# Editing a minibinder against a Sphingobacterium N-acetyltransferase

The target is an N-acetyltransferase from Sphingobacterium.

Target sequence: MLKLPLREFPIIPGKRITLREIQPTDLLDILDISYYDGQKASTVEQAAAMQNLIQQNYHEGSSVHWGIALNDSNILAGTCGYYRGFEKEAGELGCILLPQFYGKGFMTEAMNLAIEYGKNTLRLKRIWAETSNSNQAAINLLNRLGFKKTADLEEDEVIYDYVY

Starting binder: MTIKEWFKRAPYRRRRQFRLFLERLARRGDPEADEAWGYAILVEAGMPPSELSPEEVARLEAVARRLLAEFEEKYPE

Modelled complex:
């Protein structure tokens, strides 16, 4: 597996979006989707702390998080990345959009870009995602992206693995 | 040791495990665990609470350190 951090933060251009480093000026735009380890920020101070931790984790080699930037405006539609460390060369993939960007194919494009990077650049041996059994939209997307269900967890959570 | 010092020494996996331990206790209705979680994430990020009195910060630190000791006993390295 390629070790993080890199000399320059990885930028991944796509057709309609680019995966780029989240900047301090993006914070207000993504505040409503600011989560860390499954916990939502309750205050702006907590959301700022989450971004600082994300940056620290990248520099420690424990994660890589991108903003999903629209190519035409550079405004973030959401966030995407590999969370929670790379134990056994595995990466947990997650992606979340702001609601006004739902249904436009942005999550599909972002996740495909992140999967390609994880597989071919980071050389992860496993790419997996966790979601709720009740989140049918996420499950449908994971199936379309080539994931298969591999485990049930407590509290109605499920694990999906990308099929290499 | 302080929570700050612990976070500086602990590997990512252990820091995450402690935060999840606090989150689970908070979900079971432990108000001290909920406060400790909010305090811990600010401290780990290098952003100690700016709107709390030193007395309130000292109380939160004491709660967080007690829960950290419980965590380390229950989930040794």
């Amino acid at each position: 597996m390629l070790k993080l951090p890199l000399r320059e933060f990885p930028i991944i251009p796509g057709k309609r979006i680019t995966l780029r480093e989240i900047q301090p000026t993006d914070l207000l735009d993504i505040l409503d989707i600011s989560y860390y380890d499954g916990q939502k920020a309750s205050t702006v101070e907590q959301a700022a702390a989450m971004q600082n931790l994300i940056q620290q984790n990248y520099h420690e080699g424990s994660s890589v998080h991108w903003g999903i930037a629209l190519n035409d405006s550079n405004i973030l539609a959401g966030t995407c990345g590999y969370y929670r460390g790379f134990e056994k060369e595995a990466g947990e993939l997650g992606c979340i959009l702001l609601p006004q960007f739902y249904g436009k194919g942005f999550m599909t494009e972002a996740m495909n870009l992140a999967i390609e990077y994880g597989k071919n650049t980071l050389r992860l041996k496993r790419i997996w995602a966790e979601t709720s059994n009740s989140n049918q939209a996420a499950i449908n997307l994971l199936n379309r992206l080539g994931f298969k269900k591999t485990a049930d967890l407590e509290e109605d959570e499920v694990i999906y693995d990308y099929v290499y | 040791m302080t929570i700050k010092e612990w976070f500086k020494r602990a590997p990512y996996r252990r820091r995450r495990q402690f935060r999840l331990f606090l989150e689970r206790l908070a979900r079971r209705g432990d108000p001290e665990a909920d406060e400790a979680w909010g305090y811990a994430i600010l401290v780990e990020a290098g952003m100690p609470p700016s709107e709390l009195s030193p007395e309130e910060v000292a109380r939160l630190e004491a709660v967080a350190r007690r829960l950290l000791a419980e965590f380390e006993e229950k989930y040794p390295e």

All structures and outcomes here are computed by a prediction model rather than measured, so real binding may differ.

## L42H

Q: The starting design cannot be placed reliably on the target, so L42, in its third helix, has no assignable contacts. What's the verdict on L42H?

A: Favourable: predicted binding improves, and this variant becomes the parent for further edits. H42 rests against the target's helical residues E45 and A49. A polar ring may suit the neighbouring glutamate better than leucine does.

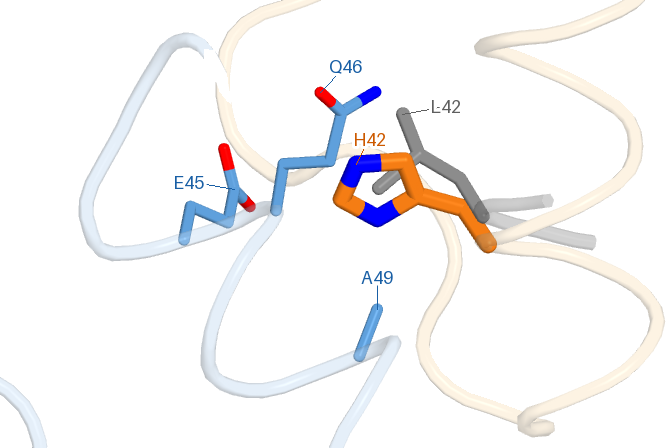
L42H beside target E45, Q46 and A49, with the old side chain gray, the new one orange and target residues blue. Only one of the repeated predictions is pictured each time, with dashes for its possible hydrogen bonds; the text goes by what most predictions agree on, which may be fewer bonds.

## G38R/P49R

Q: Binder G38, in helix 3, grazes target Q46, while the binder's loop residue P49 grazes target E45. True or false: G38R/P49R changes binding very little.

A: False; modelled binding improves, and both edits are kept. R38 hydrogen-bonds to target Q46 and the backbone of target K40, whereas R49 still only brushes E45. Binder E51 also comes near that like-charged glutamate. The new hydrogen bonds are a plausible cause, but neither edit is tested alone.

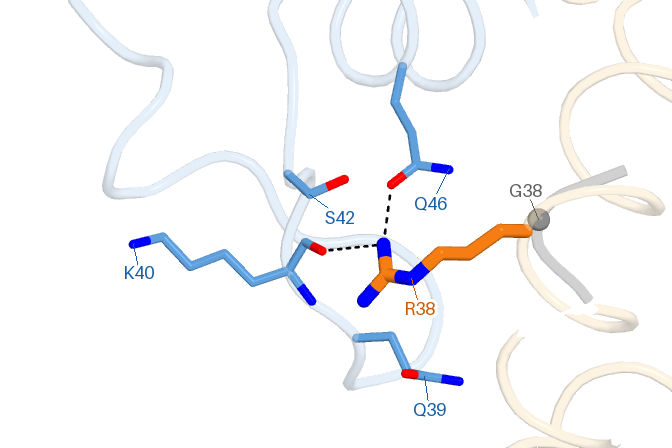
G38R with target Q39, K40, S42 and Q46.

## R15L

Q: Binder R15, in helix 2, forms a salt bridge with target E60. Does R15L favour binding or disfavour it?

A: It strongly disfavours predicted binding, so the parent stays. The model no longer finds a dependable arrangement for the complex. Leucine cannot pair with a carboxylate, which suggests that the bridge helps anchor the binder.

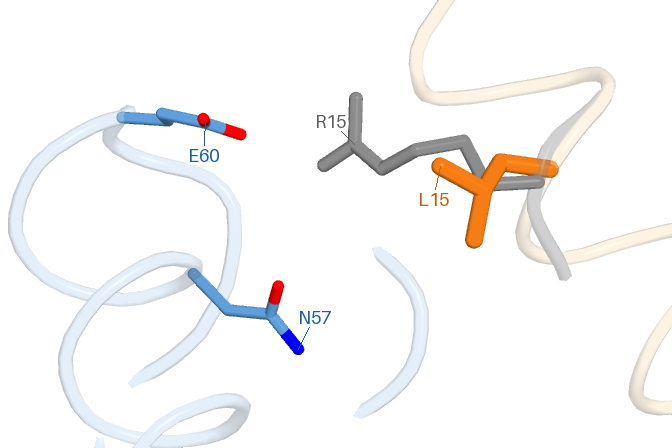
R15L with target N57 and E60.

## I41F

Q: Binder I41, in helix 3, lies against target Y36 and L53. Does I41F strengthen the binder's hold?

A: No, computed binding gets weaker, and I41 stays. Phenylalanine keeps both partners and adds target Q39 and M50, but contacts shift elsewhere. Binder W37 trades target M50 for G38 and Q39, and binder R16 loses its salt bridge to target D37. The larger ring may disturb its neighbours more than its extra packing repays.

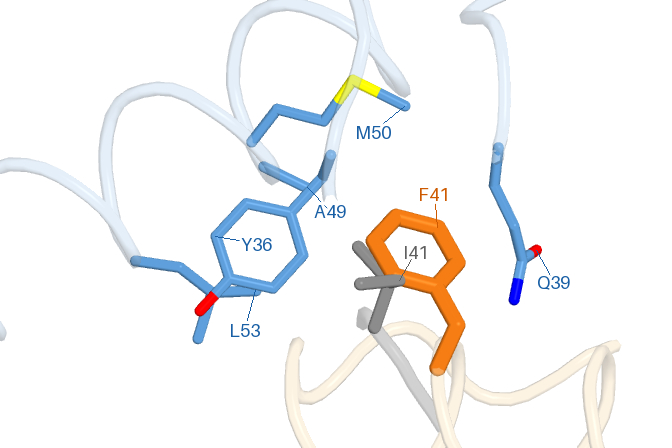
I41F among target Y36, Q39, M50 and L53.

## M47N

Q: M47, in a binder loop, covers target A48, A49 and N52. What's the verdict on M47N?

A: Unfavourable, with weaker binding predicted, so the edit is dropped. The binder's position becomes uncertain. Short, polar asparagine probably cannot cover the alanine surface as the long, nonpolar methionine does.

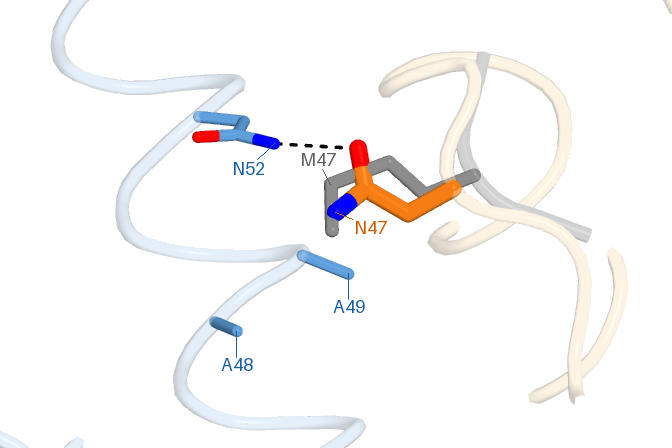
M47N with target A48, A49 and N52.

## E23H

Q: Binder E23, in helix 2, leans on target Q39. True or false: compared with the parent, E23H changes binding very little.

A: True, in the prediction, and the parent is retained. H23 keeps the Q39 contact and adds a hydrogen bond to it, while binder R27 gains a salt bridge with target E155. These polar gains may only just repay the cost of shedding water.

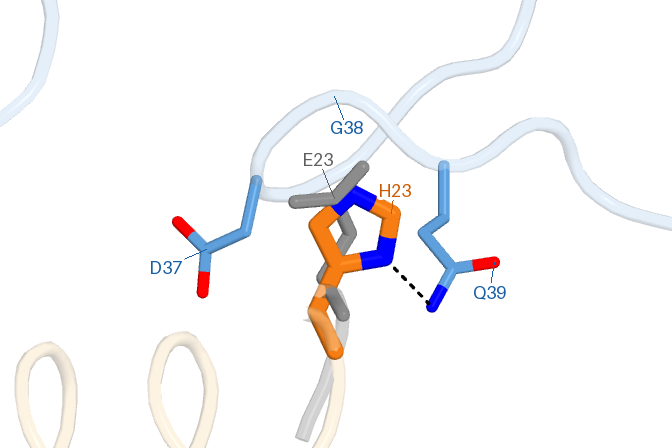
E23H with target D37, G38 and Q39.

## R16Y/L20R

Q: In binder helix 2, R16 forms a salt bridge with target D37 but lies against like-charged target R84, and L20 skims D37. Does R16Y/L20R favour binding or disfavour it?

A: Neither, the model suggests, and the pair is not kept. Y16 contacts D37 and R84, while R20 finds no lasting partner. Relief from repulsion might offset the lost bridge, though the two edits' effects cannot be separated.

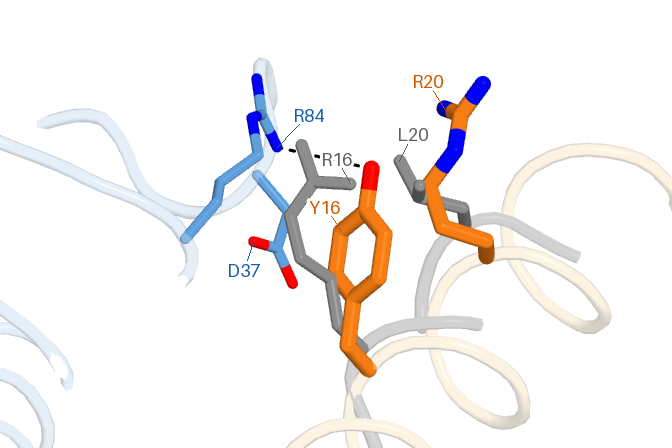
R16Y/L20R with target D37 and R84.

## Y12F

Q: Binder Y12, in helix 2, sits against target N57, S62 and R84. Does Y12F strengthen how the binder holds on?

A: Yes, it strengthens predicted binding and joins the parent. F12 keeps those partners and adds target G85, and binder R27 pairs with target E155. Without its hydroxyl, the ring may settle more closely against the target loop.

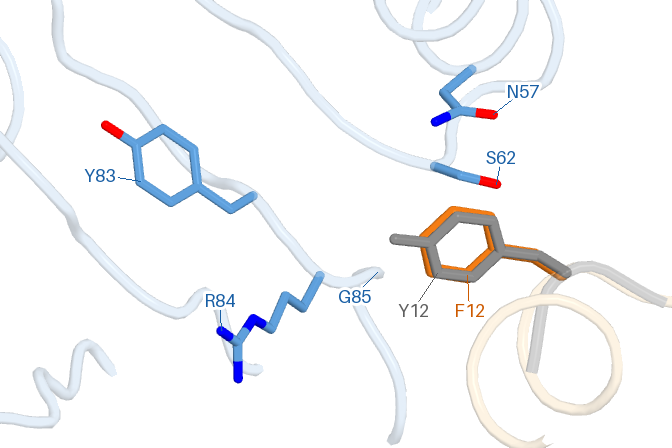
Y12F among target N57, S62, R84 and G85.

## L20M

Q: Binder L20, in helix 2, makes only glancing contact with target D37. What's the verdict on L20M?

A: Neutral. Expected binding is essentially unchanged, and leucine stays. Methionine meets D37 more fully, but that extra contact with a charged residue apparently offers little here.

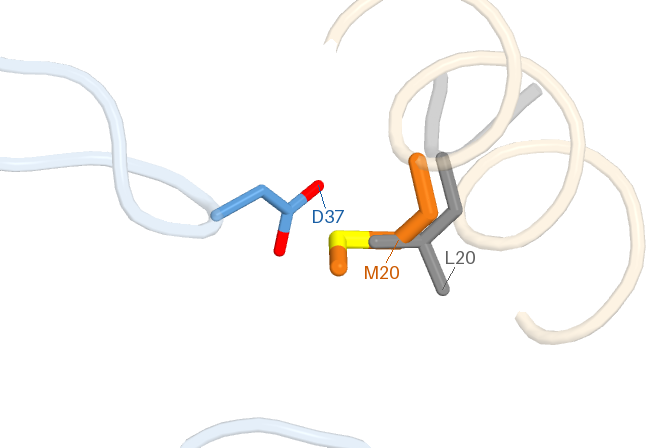
L20M beside target D37.

## R15N/E23K

Q: On binder helix 2, R15 pairs with target E60 and E23 touches target Q39. True or false: R15N/E23K makes little difference to binding.

A: False; predicted binding deteriorates sharply, and both edits are discarded. No reliable bound structure emerges. Losing the E60 bridge could be enough, given the R15L result, but a contribution from the lysine cannot be excluded.

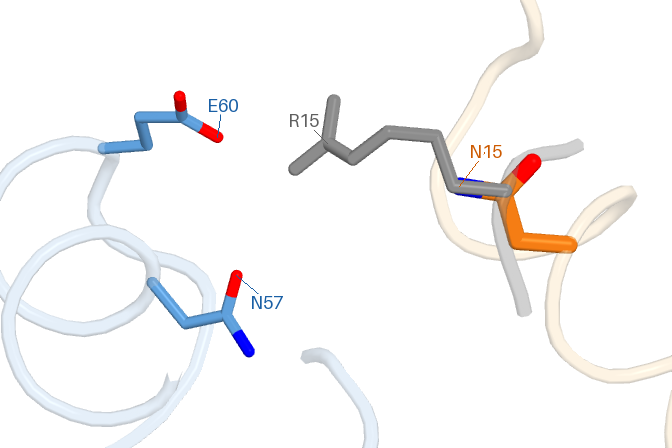
R15N with target N57 and E60.

## F12L/R27N

Q: Also on binder helix 2, F12 contacts target N57, S62, R84 and G85, and R27 bridges to target E155. Does F12L/R27N favour binding or disfavour it?

A: It heavily disfavours binding in the model, so the parent stands. L12 merely brushes N57 and S62, and N27 has no consistent partner. The salt bridge from binder R13 to target E87 also disappears. Leucine may be too small to replace the flat ring, although this variant isolates neither edit.

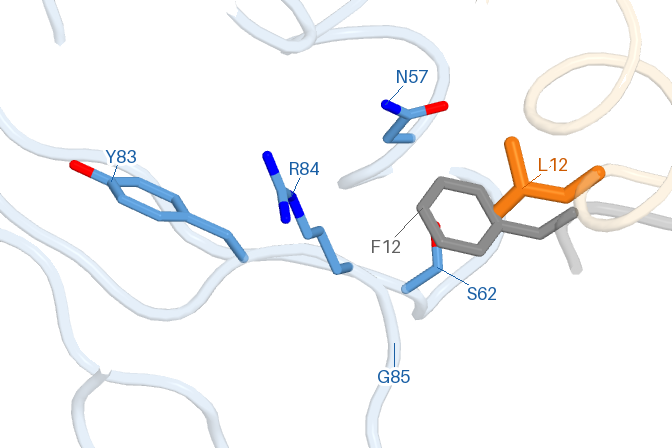
F12L among target N57, S62, R84 and G85.

## R19K

Q: Binder R19, in helix 2, lies against target Y36, hydrogen-bonds to it and forms a salt bridge with target D37. Does R19K tighten the binder's grip?

A: No, binding is predicted to weaken, and arginine stays. Lysine preserves the Y36 interactions but loses the bridge. Positive charge alone seems insufficient: arginine's longer reach and broad tip may let it serve both partners.

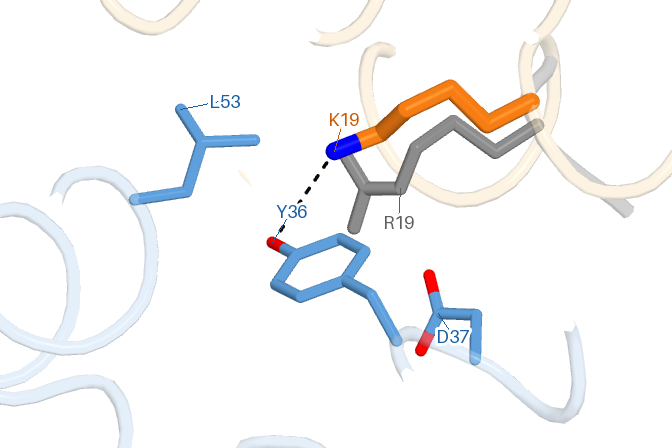
R19K with target Y36, D37 and L53.

## A45F

Q: Binder A45, in helix 3, nestles against target A49 and L53 and makes a backbone hydrogen bond with target Q56. What's the verdict on A45F?

A: Very unfavourable, with much weaker computed binding, so alanine is retained. The variant cannot be positioned with confidence. The helices probably approach too closely here to admit a phenyl ring.

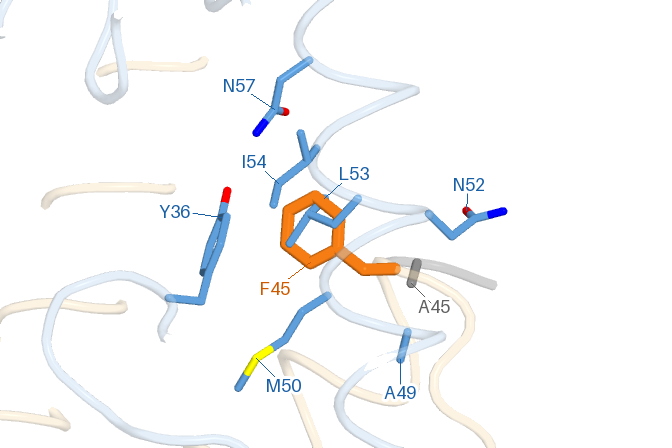
A45F, laid onto the earlier design's pose, with target Y36, A49, M50 and L53.

## R15E

Q: Binder R15 still reaches from helix 2 to pair with target E60. True or false: R15E leaves binding much as it is.

A: False; modelled binding deteriorates greatly, and the edit is rejected. Again the complex has no trustworthy arrangement. Reversing the charge likely turns attraction to E60 into repulsion.

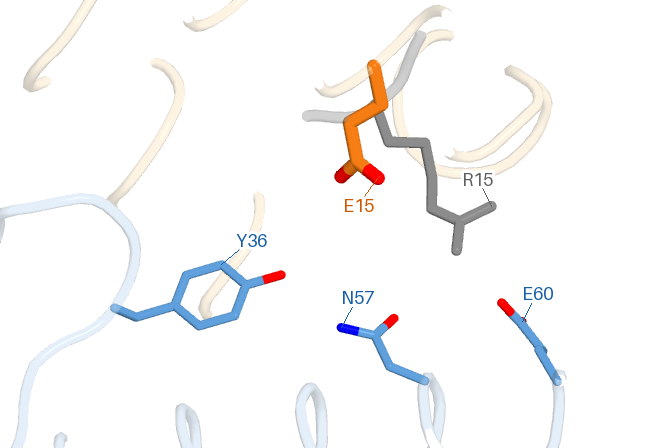
R15E with target Y36, N57 and E60.

## H42M

Q: Binder H42, in helix 3, now contacts target E45, Q46 and A49. Does H42M favour binding or disfavour it?

A: It disfavours predicted binding by a wide margin, and histidine stays. M42 hardly reaches E45 and A49. In the nearby binder loop, M47 loses target A48 and N52, and S50 loses its backbone hydrogen bond with target E45. Since leucine also fares worse here, the polar ring may help seat both helix and loop.

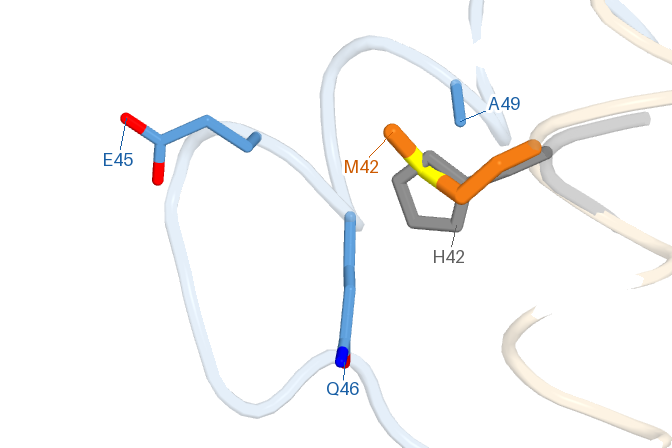
H42M with target E45, Q46 and A49.

## E23L

Q: Binder E23, in helix 2, still rests on target Q39. Does E23L strengthen the binder's hold?

A: Yes, it greatly strengthens predicted binding, and the variant becomes the parent. L23 lies against both D37 and Q39 of the target, and binder W37 gains packing and a hydrogen bond with D37. The improvement comes even though W37 leaves target Y36 and M50 and binder R27 loses its bridge to target E155. Removing a negative charge near D37 may help, but E23H is neutral in an earlier parent, so leucine's shape and nonpolar surface probably matter too.

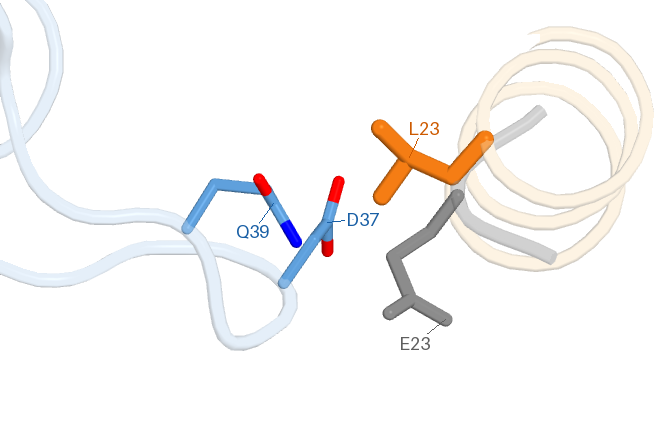
E23L with target D37 and Q39.

## R19Y

Q: In this parent, R19 of binder helix 2 lies along target Y36 and D37, forming a salt bridge with the latter. What's the verdict on R19Y?

A: Unfavourable, with far weaker binding expected, so the parent is unchanged. The model cannot settle on a placement. Tyrosine lacks the charge for the bridge and may also fit poorly. As with lysine, the result points to a need for arginine's pairing with D37.

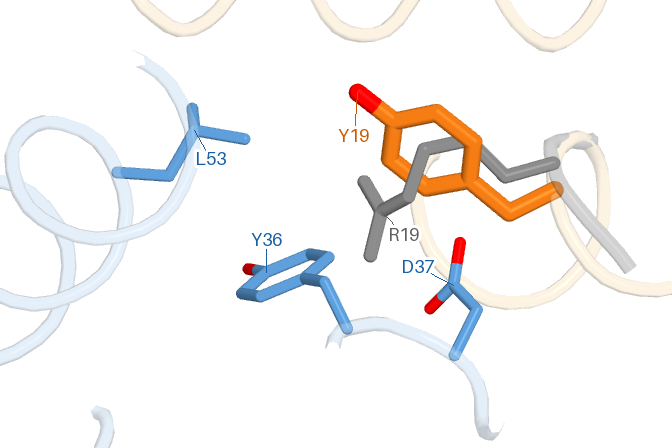
R19Y, laid onto the earlier design's pose, with target Y36, D37 and L53.

## R15H

Q: Binder R15, in helix 2, retains its salt bridge to target E60. Does R15H favour binding or disfavour it?

A: It strongly disfavours computed binding and is not kept. H15 makes no stable target contact, and binder F12 shifts from target N57, S62 and R84 to Q56 and E60. Histidine is shorter and mostly uncharged, so the lost bridge probably lets this end of the helix slip.

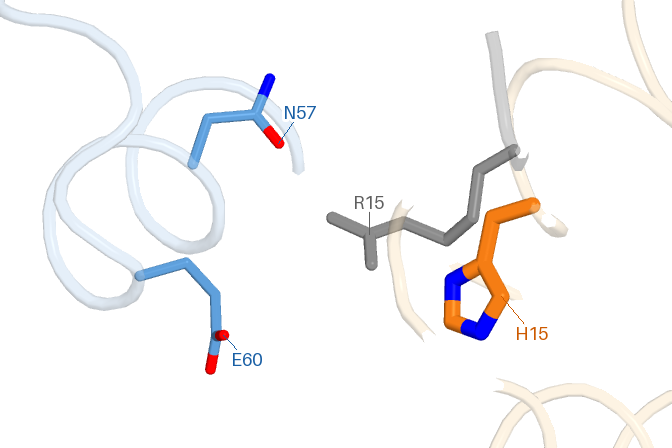
R15H with target N57 and E60.

## L42H/G38R/P49R/Y12F/E23L together

The best design carries these five edits. It has a confidently modelled interface and is predicted to bind far better than the start.

Final binder: MTIKEWFKRAPFRRRRQFRLFLLRLARRGDPEADEAWRYAIHVEAGMPRSELSPEEVARLEAVARRLLAEFEEKYPE

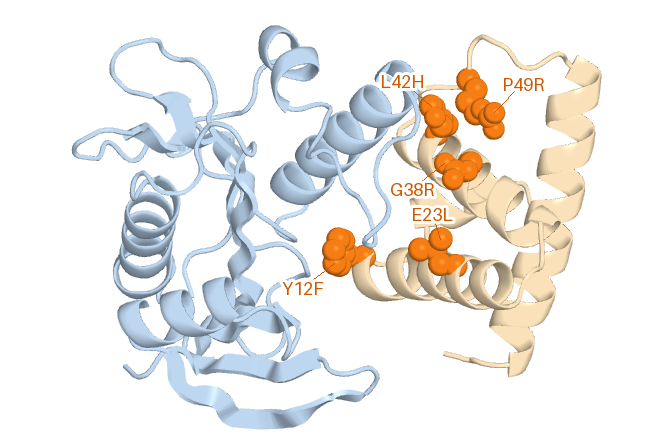
The final complex, with the target pale blue, the binder pale orange and side chains that differ from the start as orange spheres.

## What this target wants from a binder

On binder helix 2, the predictions favour arginines at 15 and 19, paired with target E60 and D37. They also favour phenylalanine at 12, against target N57, S62, R84 and G85, and leucine at 23, against target D37 and Q39. Binder positions 16 and 20 appear to tolerate the edits tried.

On binder helix 3, they favour isoleucine at 41 against target Y36 and L53, histidine at 42 beside target E45, and a small alanine at 45. The following loop does best with a long, nonpolar methionine at 47. Arginine at binder position 38 supplies hydrogen bonds to target S42 and Q46 in the final model, though its benefit is seen only together with P49R.

The predictions argue against replacing binder R15 or R19, putting bulky rings at 41 or 45, using a flexible nonpolar chain at 42, or placing a short polar one at 47. Extra contacts alone are a poor guide, since an edit can gain them while disturbing its neighbours.